A methionine on a helix of the target, an MxaD family protein from a Cellvibrionales bacterium, lay where CDR1 and CDR3 of the starting nanobody met, in a site formed by that helix, several loops and neighboring strands. Every structure and binding outcome described here came from computation rather than experiment.

Target sequence: MVELTVIRNISASIDTVWAVLDDYGNLSWIPGADNVEVIGEGVGMTRRLHMPGLDSPIDETLTAKDIAAKTFSYTIPKNAVIPFDDYNATVSVTGDGGSATVNWYCSFDQGDVPEADAKSMIEGSYTMMLDALADKLEA

Starting nanobody: QVQLVESGGGLVQAGDSLRLSCAASGRDLIPFAMGWFRQAPGKERERVASIRWVDDTADYADSVKGRFTISRDNAKRTLYLQMNTLKPEDTAVYYCAAIYFHGGEYWGQGTQVTVSS

In silico complex, binder last:
């Protein structure tokens, strides 16, 4: 069981940052992430990612959303490609004046992957995404 | 952001070997996977080989199994593709890609490999 959090401050309003993240099926703000199917709507909806080099897509299913608190949670169901089980993530946006802070938390069972390596891979991906979000919104 | 630059392509004869390199620069972000892809004229891009970064699990297209080997050197931030026993069917532009969790990806500009009979 691994837990980690990546935190990023973005020089934009809470509502501006939340508006991008709230649109769960739209990952166009992530470089290269443009082969995404959206299945369903609201809690229970799935964004299905078709990534290069993978024979099977990866599903990310929205499990909770609280618009007033500006938070949502999602899972990645068991699949043939990702070596992690029980992946659960929670994204929240808080703010202070003209800026917003994104908190991207997850927990998962890393299986046979060393904990440090599993953490580094997820941190790299979250950092990549949050840098892209900041680049989009701070320009 | 991460930048990828391929090198090592060229014109060779059937049966020859080549080694492609993909040098990463910019942000040192650990990807989920990296891979080599190729596109021949008039064809769709296809996966050649990929390596899952956390455990070095490699996967190969059937057409290259036993001939091609993917590897990496983390100290040099470089991905390699060793291509042995090349065939005219291997002629293509070869691309390196870094793939991140949640679908982010960066691509190189490609390197041409031409195998003459």
């Amino acid at each position: 069981m691994v837990e980690l959090t990546v935190i990023r401050n973005i020089s934009a309003s809470i509502d501006t940052v939340w508006a991008v993240l709230d649109d769960y099926g739209n990952l166009s703000w992530i470089p290269g992430a443009d082969n995404v199917e959206v299945i369903g709507e609201g809690v229970g909806m799935t964004r299905r990612l078709h990534m290069p080099g993978l024979d099977s897509p990866i599903d990310e299913t929205l499990t909770a959303k609280d618009i007033a608190a500006k938070t949502f949670s999602y899972t990645i169901p068991k699949n043939a490609v990702i070596p992690f089980d029980d992946y659960n993530a929670t994204v929240s946006v808080t703010g202070d004046g003209g800026s917003a802070t994104v908190n991207w938390y997850c927990s998962f069972d890393q299986g046979d992957v060393p904990e440090a390596d599993a953490k580094s891979m997820i941190e790299g991906s979250y950092t990549m995404m949050l840098d892209a979000l900041a680049d989009k919104l701070e320009a | 952001q991460v930048q990828l630059v391929e090198s090592g392509g060229g014109l060779v004869q059937a049966g020859d070997s080549l080694r492609l390199s993909c040098a990463a620069s910019g942000r040192d972000l650990i990807p989920f996977a990296m891979g080599w892809f190729r596109q021949a004229p008039g064809k769709e891009r296809e996966r050649v080989a990929s390596i899952r970064w956390v455990d070095d699990t490699a996967d190969y297209a059937d057409s290259v199994k036993g001939r091609f080997t993917i590897s990496r050197d983390n100290a040099k931030r470089t991905l390699y593709l060793q291509m042995n026993t090349l065939k005219p069917e291997d002629t293509a532009v070869y691309y390196c890609a870094a793939i991140y969790f949640h679908g982010g990806e960066y691509w190189g500009q490609g390197t041409q490999v031409t195998v003459s009979s």

Residues were numbered sequentially along each chain, not by an antibody scheme. The methionine, target M128, initially touched binder L29, Y100 and Y106. In CDR3, binder F101 lay among target I76, I82, Y87, M121 and I122, while binder H102 hydrogen-bonded to target Y74. The binder's framework residues F37, R47 and W107 met the target loop running from P52 to D55. All mutations below were in the binder.

The first candidate, E105->T, appeared favorable to predicted binding when placed in the starting design, and was carried forward. Both residues at this CDR3 position made a backbone hydrogen bond with target P31 and rested against target G32 and P52. Nearby, binder I99 lost contact with target M51. A small neutral side chain may have suited this uncharged patch better than a carboxylate, but the contacts did not explain the gain.

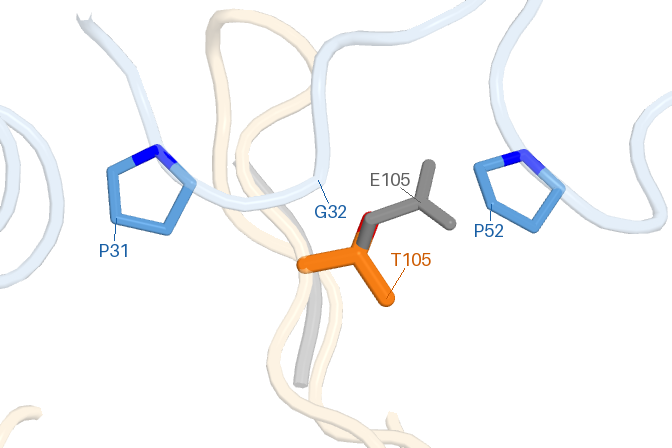
E105->T beside target P31, G32 and P52, with the old side chain in gray, the new one in orange and target residues in blue. Dashes in these pictures mark polar contacts in a single prediction; the text follows the consensus of the predictions, so the two can differ.

With V54->M/I99->L/T105->Y included, the binder was predicted to track the best design so far closely. In CDR2, M54 added contacts with target P83 and M121, while L99 in CDR3 exchanged target P52 for M51. Binder Y105 kept the backbone bond and added a hydrogen bond to target D34. Binder F101, however, left target I76 and Y87, so gains and losses may have cancelled. The mutations were not retained.

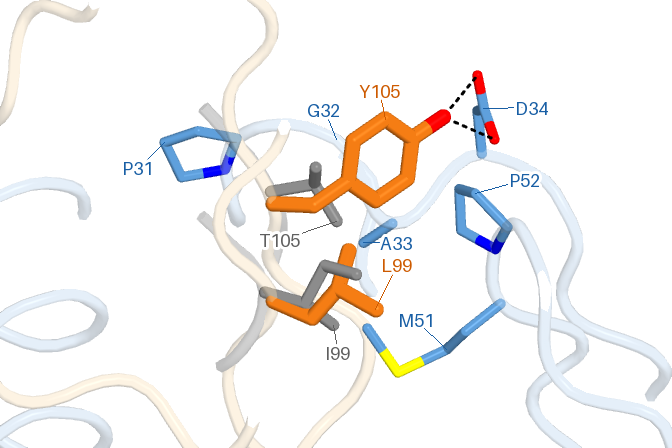
T105->Y and I99->L with target P31, G32, A33, D34, M51 and P52.

For I30->S/F101->N/T105->K, the result was a large deterioration in predicted binding, and the set was dropped. Binder N101 kept the backbone hydrogen bond to target S125 but gave up the packing against target I76, I82, Y87 and I122. A new hydrogen bond from binder S30 to target S120 and a salt bridge from binder K105 to target D34 did not compensate. Vacating the hydrophobic pocket was the likeliest cause, although no mutation was tested alone.

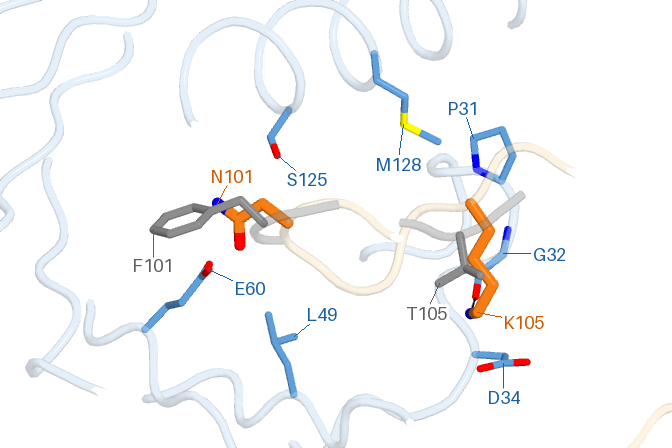
F101->N and T105->K with target residues including P31, G32, D34 and S125.

Placed in the best design so far, Y100->E/G103->L/T105->W appeared strongly unfavorable to modelled binding and was discarded. Binder E100 still touched target M128 but no longer G124 or S125. Binder L103 reached target I30, M128 and M129, while W105 traded the backbone bond with target P31 for a hydrogen bond to the backbone of target P52. The whole nanobody shifted, suggesting that CDR3 could not accommodate this combination of bulk and charge in its earlier position.

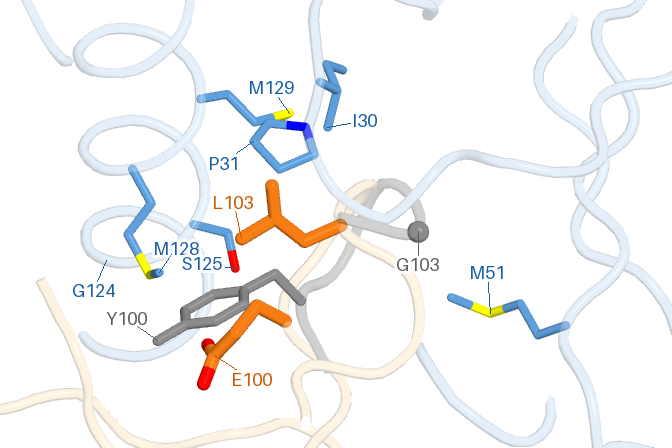
G103->L and Y100->E with target residues including I30, G124, S125, M128 and M129.

Carrying R27->Y, the binder was expected to underperform the best design so far, and arginine was kept. This CDR1 residue had formed a salt bridge with target D131, whereas tyrosine found no stable partner. A long, positively charged side chain probably reached this acidic edge of the site more readily than a neutral ring.

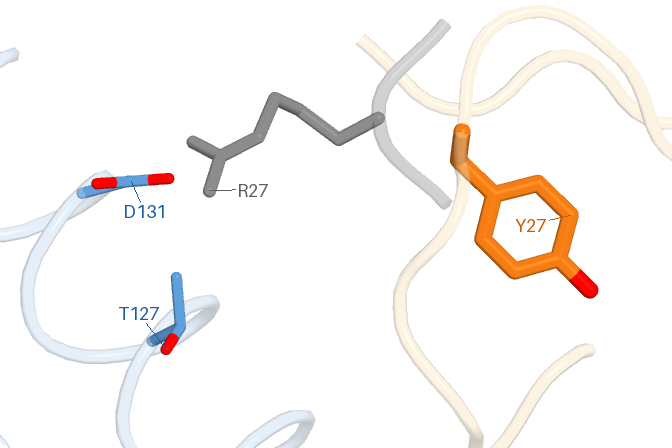
R27->Y with target T127 and D131.

The finding for F32->L/F101->L/G104->L was that predicted binding improved, and all three mutations were carried forward. In CDR1, L32 added target M51 and I82 to its contacts with V81 and M121. Binder L101 left target I76 and Y87 but stayed against I82 and I122, gained Y126 and preserved the backbone bond to S125. Where glycine had only grazed the surface, binder L104 covered target I30, P31, M128 and M129. Burying that nonpolar patch plausibly helped, though the individual contributions were not separated.

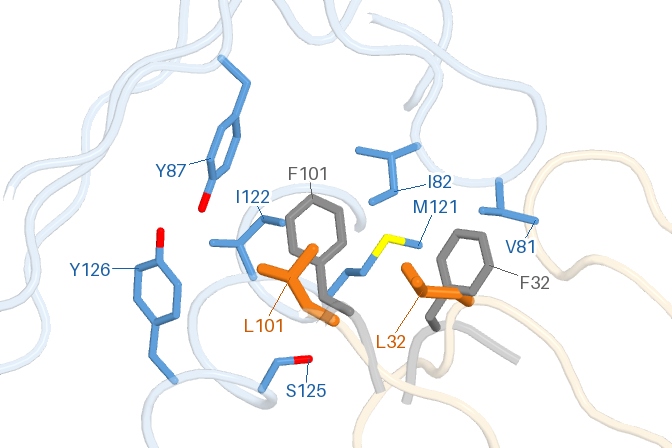
F101->L and F32->L with target V81, I82, Y87, M121, I122, S125 and Y126.

The CDR2 pair S50->P/R52->K seemed inconsequential for computed binding and was not adopted. Binder P50, lacking a hydroxyl, still touched target G53 but lost the hydrogen bond to its backbone, and K52 kept target V81 but not A80. Binder R47 also lost its hydrogen bond to target G53 and its salt bridge with target D55. These polar links may therefore have contributed little net stability.

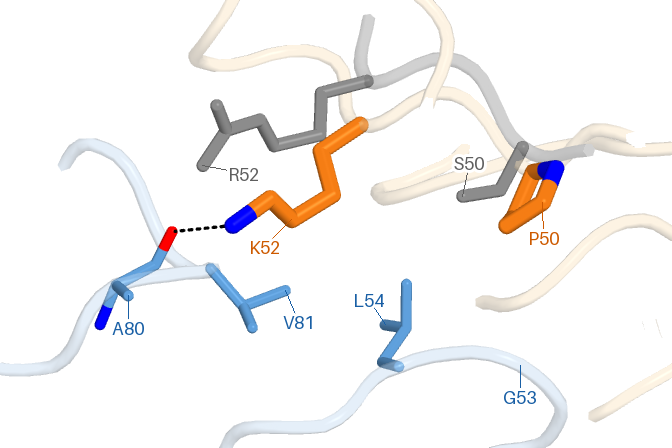
R52->K and S50->P with target G53, L54, A80 and V81.

When P31->L/V54->A/L104->A was included, the binder was predicted to fall far behind the best design so far, and the candidate was rejected. Binder position 31 remained only marginally in contact with target M121, and position 54 stayed against target P83. The clearest change was at binder A104, too short to do more than brush target I30, P31 and M129, and out of reach of M128. Uncovering this patch probably explained much of the loss.

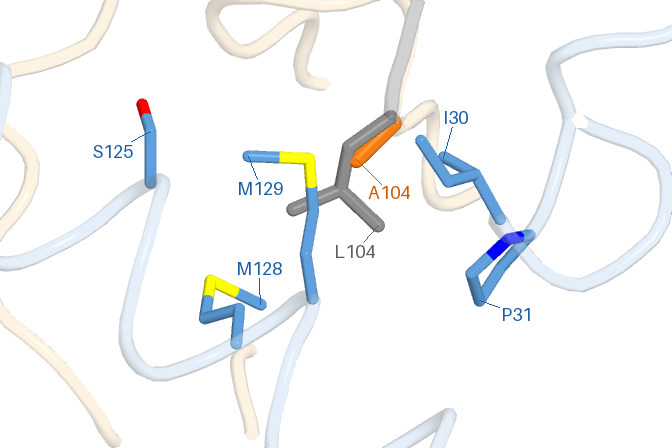
L104->A with target I30, P31, S125, M128 and M129.

For H102->N/L104->N, the conclusion was that modelled binding deteriorated, and neither mutation was kept. Binder H102 had hydrogen-bonded to target E60 and Y74 on the strands, whereas the smaller asparagine lost those bonds and lay against target I30 and M129. Binder N104 retained only target I30 from the patch that leucine had covered. Either the broken bonds or an amide facing nonpolar surface could have been responsible.

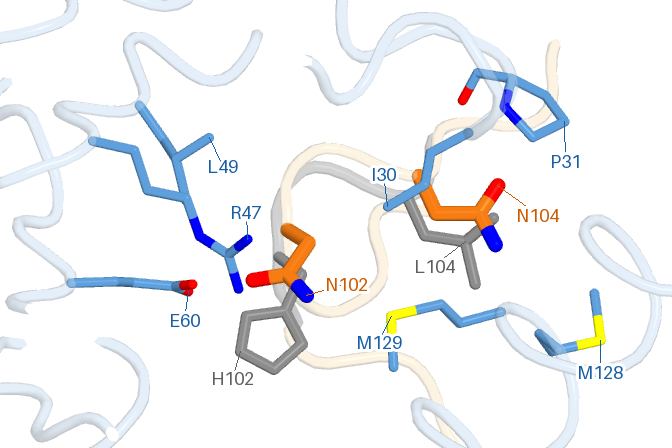
H102->N and L104->N with target residues including I30, P31, E60, M128 and M129.

In the best design so far, L29->S/I30->K appeared favorable to predicted binding, and both CDR1 mutations were carried forward. Binder S29 kept target G124 but released M128. Binder K30 lay along target D117 and M121 and gained a backbone hydrogen bond to S120. Binder R27 lost its salt bridge with target D131 but picked up T127. The new bond, or more polar side chains at the rim of the site, may have outweighed the losses.

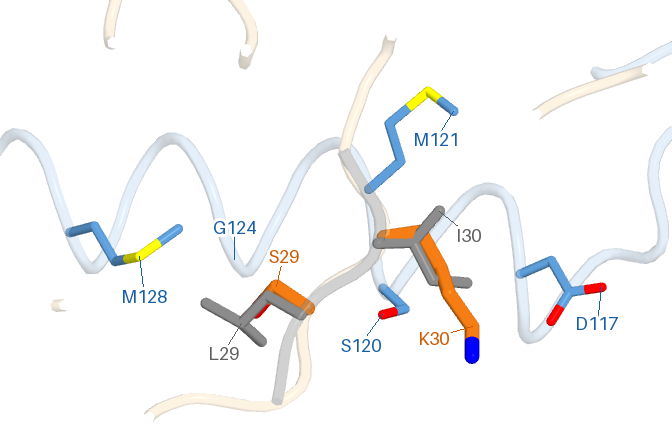
I30->K and L29->S with target D117, S120, M121, G124 and M128.

With L104->F alone, the binder was expected to underperform the best design so far, so leucine stayed. Phenylalanine contacted the same target residues, I30, P31, M128 and M129, and the only contact lost was between binder V2 and target M128. The contacts thus explained little, but a larger, flat ring may have fitted the patch less well than a branched aliphatic chain.

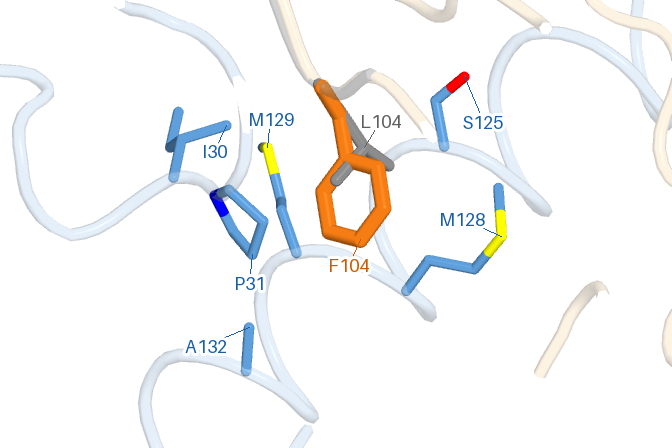
L104->F with target I30, P31, S125, M128, M129 and A132.

The outcome for S29->D/Y100->V was a steep decline in computed binding, and the pair was discarded. Binder D29 still touched target G124, and V100 touched target S125 and M128, so the direct contacts did not account for it. Elsewhere, binder V2, W53 and L101 lost target M128, D117 and I122, respectively. The tyrosine may have braced the surrounding loops, or the added negative charge may have been unwelcome beside a helix bearing aspartates.

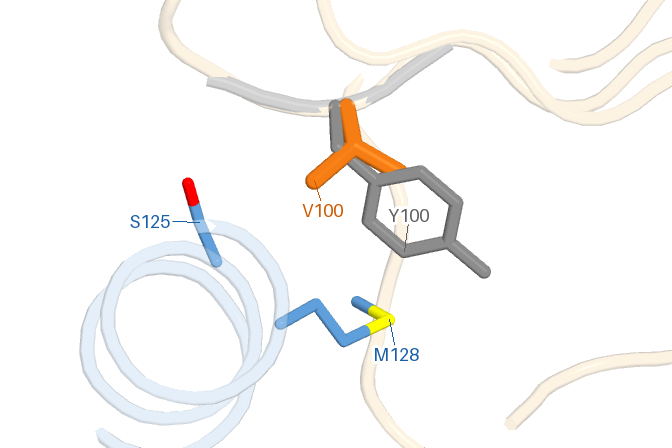
Y100->V with target S125 and M128.

Introducing K30->R/V54->H seemed to make no real difference to predicted binding, and the best design so far stood. Binder R30 kept the contacts of lysine and added a salt bridge with target D117, while H54 rested on target P83 as valine had. Binder W53 lost target D117, and binder S50 lost its packing against target G53. The salt bridge may simply have offset these losses, as surface ion pairs often yield little.

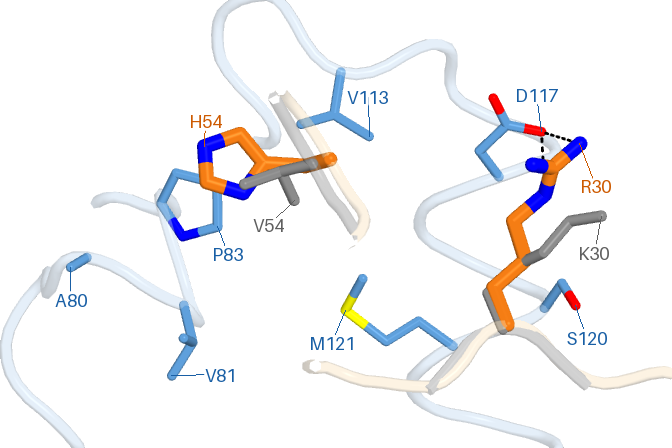
K30->R and V54->H with target residues including P83, V113, D117, S120 and M121.

A binder bearing T105->L was modelled as roughly matching the best design so far, and threonine was retained. Leucine preserved the backbone bond to target P31 and the contact with G32, and also reached P52, while binder L32 lost target M51. The extra nonpolar surface apparently brought no net benefit.

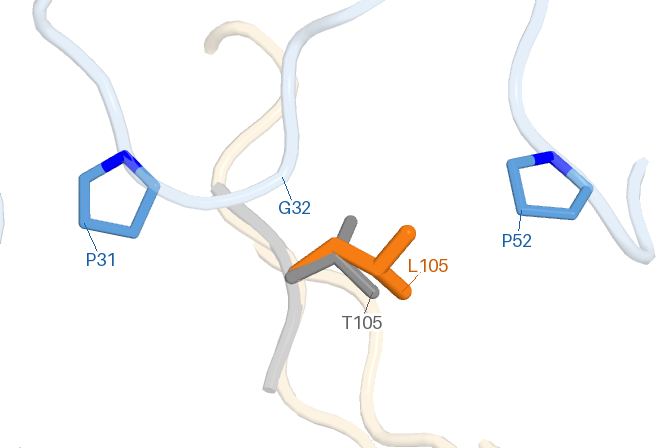
T105->L with target P31, G32 and P52.

For D28->N/L104->S, the result was weaker predicted binding, and the mutations were dropped. Binder D28 had scarcely reached target S120, and N28 made no lasting contact. Binder S104 lost target M128 and M129 and only skimmed I30 and P31. The hydrogen bonds from binder K30 to target S120 and from binder H102 to target E60 also disappeared. Given the earlier replacements of L104, removing that leucine was the more probable cause.

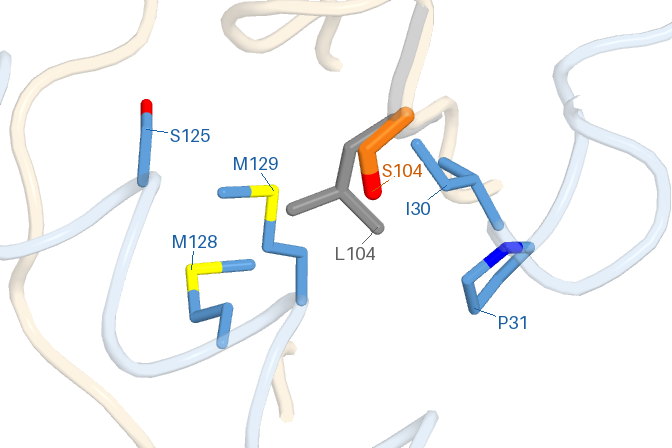
L104->S with target I30, P31, S125, M128 and M129.

T105->S, placed in the best design so far, appeared inconsequential for modelled binding and was not adopted. Serine lost the contact with target G32 but kept the backbone hydrogen bond to target P31, consistent with a position that acted largely through its main chain.

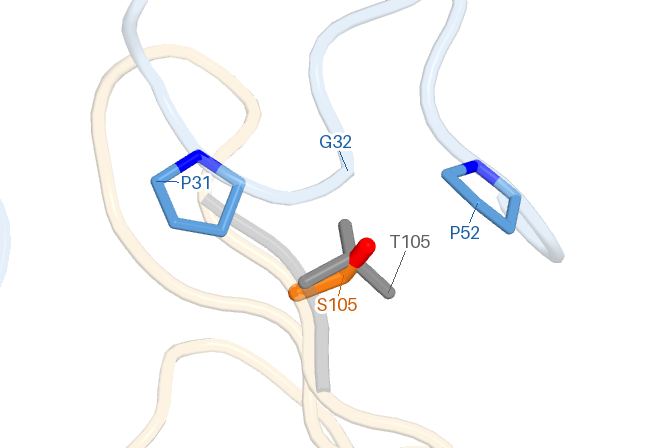
T105->S with target P31, G32 and P52.

The best design overall carried L29->S/I30->K/F32->L/F101->L/G104->L/E105->T. It was predicted to bind far better than the starting nanobody, and its interface was modelled with confidence.

Final sequence: QVQLVESGGGLVQAGDSLRLSCAASGRDSKPLAMGWFRQAPGKERERVASIRWVDDTADYADSVKGRFTISRDNAKRTLYLQMNTLKPEDTAVYYCAAIYLHGLTYWGQGTQVTVSS

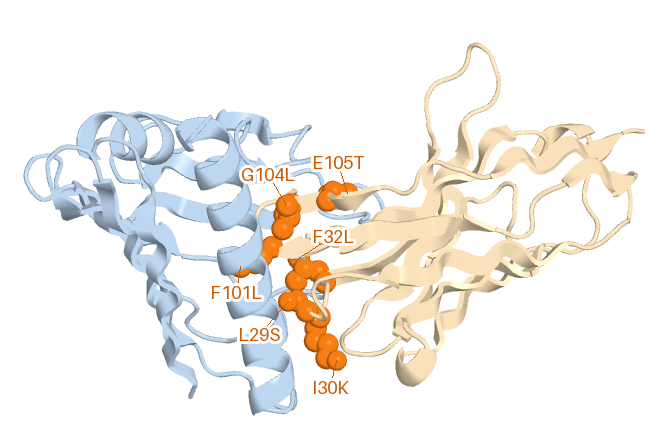
The whole final complex, with the target in pale blue, the binder in pale orange and the side chains that differ from the start as orange spheres.

Taken together, the predictions favored a CDR3 that filled the target's nonpolar surfaces with side chains of suitable size. The best-supported choice was leucine at binder position 104, against target I30, P31, M128 and M129. Phenylalanine was worse on its own, and every candidate with alanine, serine or asparagine there lost ground. Binder position 101 appeared to need a hydrophobic residue, leucine or phenylalanine, against target I82 and I122. The predictions also favored keeping binder Y100 on target M128 and binder H102 bonded to target E60 and Y74, although the evidence for positions 100 to 102 came only from combined mutations.

Around this core, the favored binder had L32 against target M51, V81, I82 and M121, with R27, S29 and K30 along the target helix. Binder position 105 accepted threonine, serine or leucine, each neutral and each preserving the backbone bond to target P31, while the CDR2 mutations came with no predicted gain. The changes to avoid were small or polar residues at binder positions 101 and 104, tyrosine at 27, glutamate at 105 and, less certainly, aspartate at 29 and combined bulk at 103 and 105.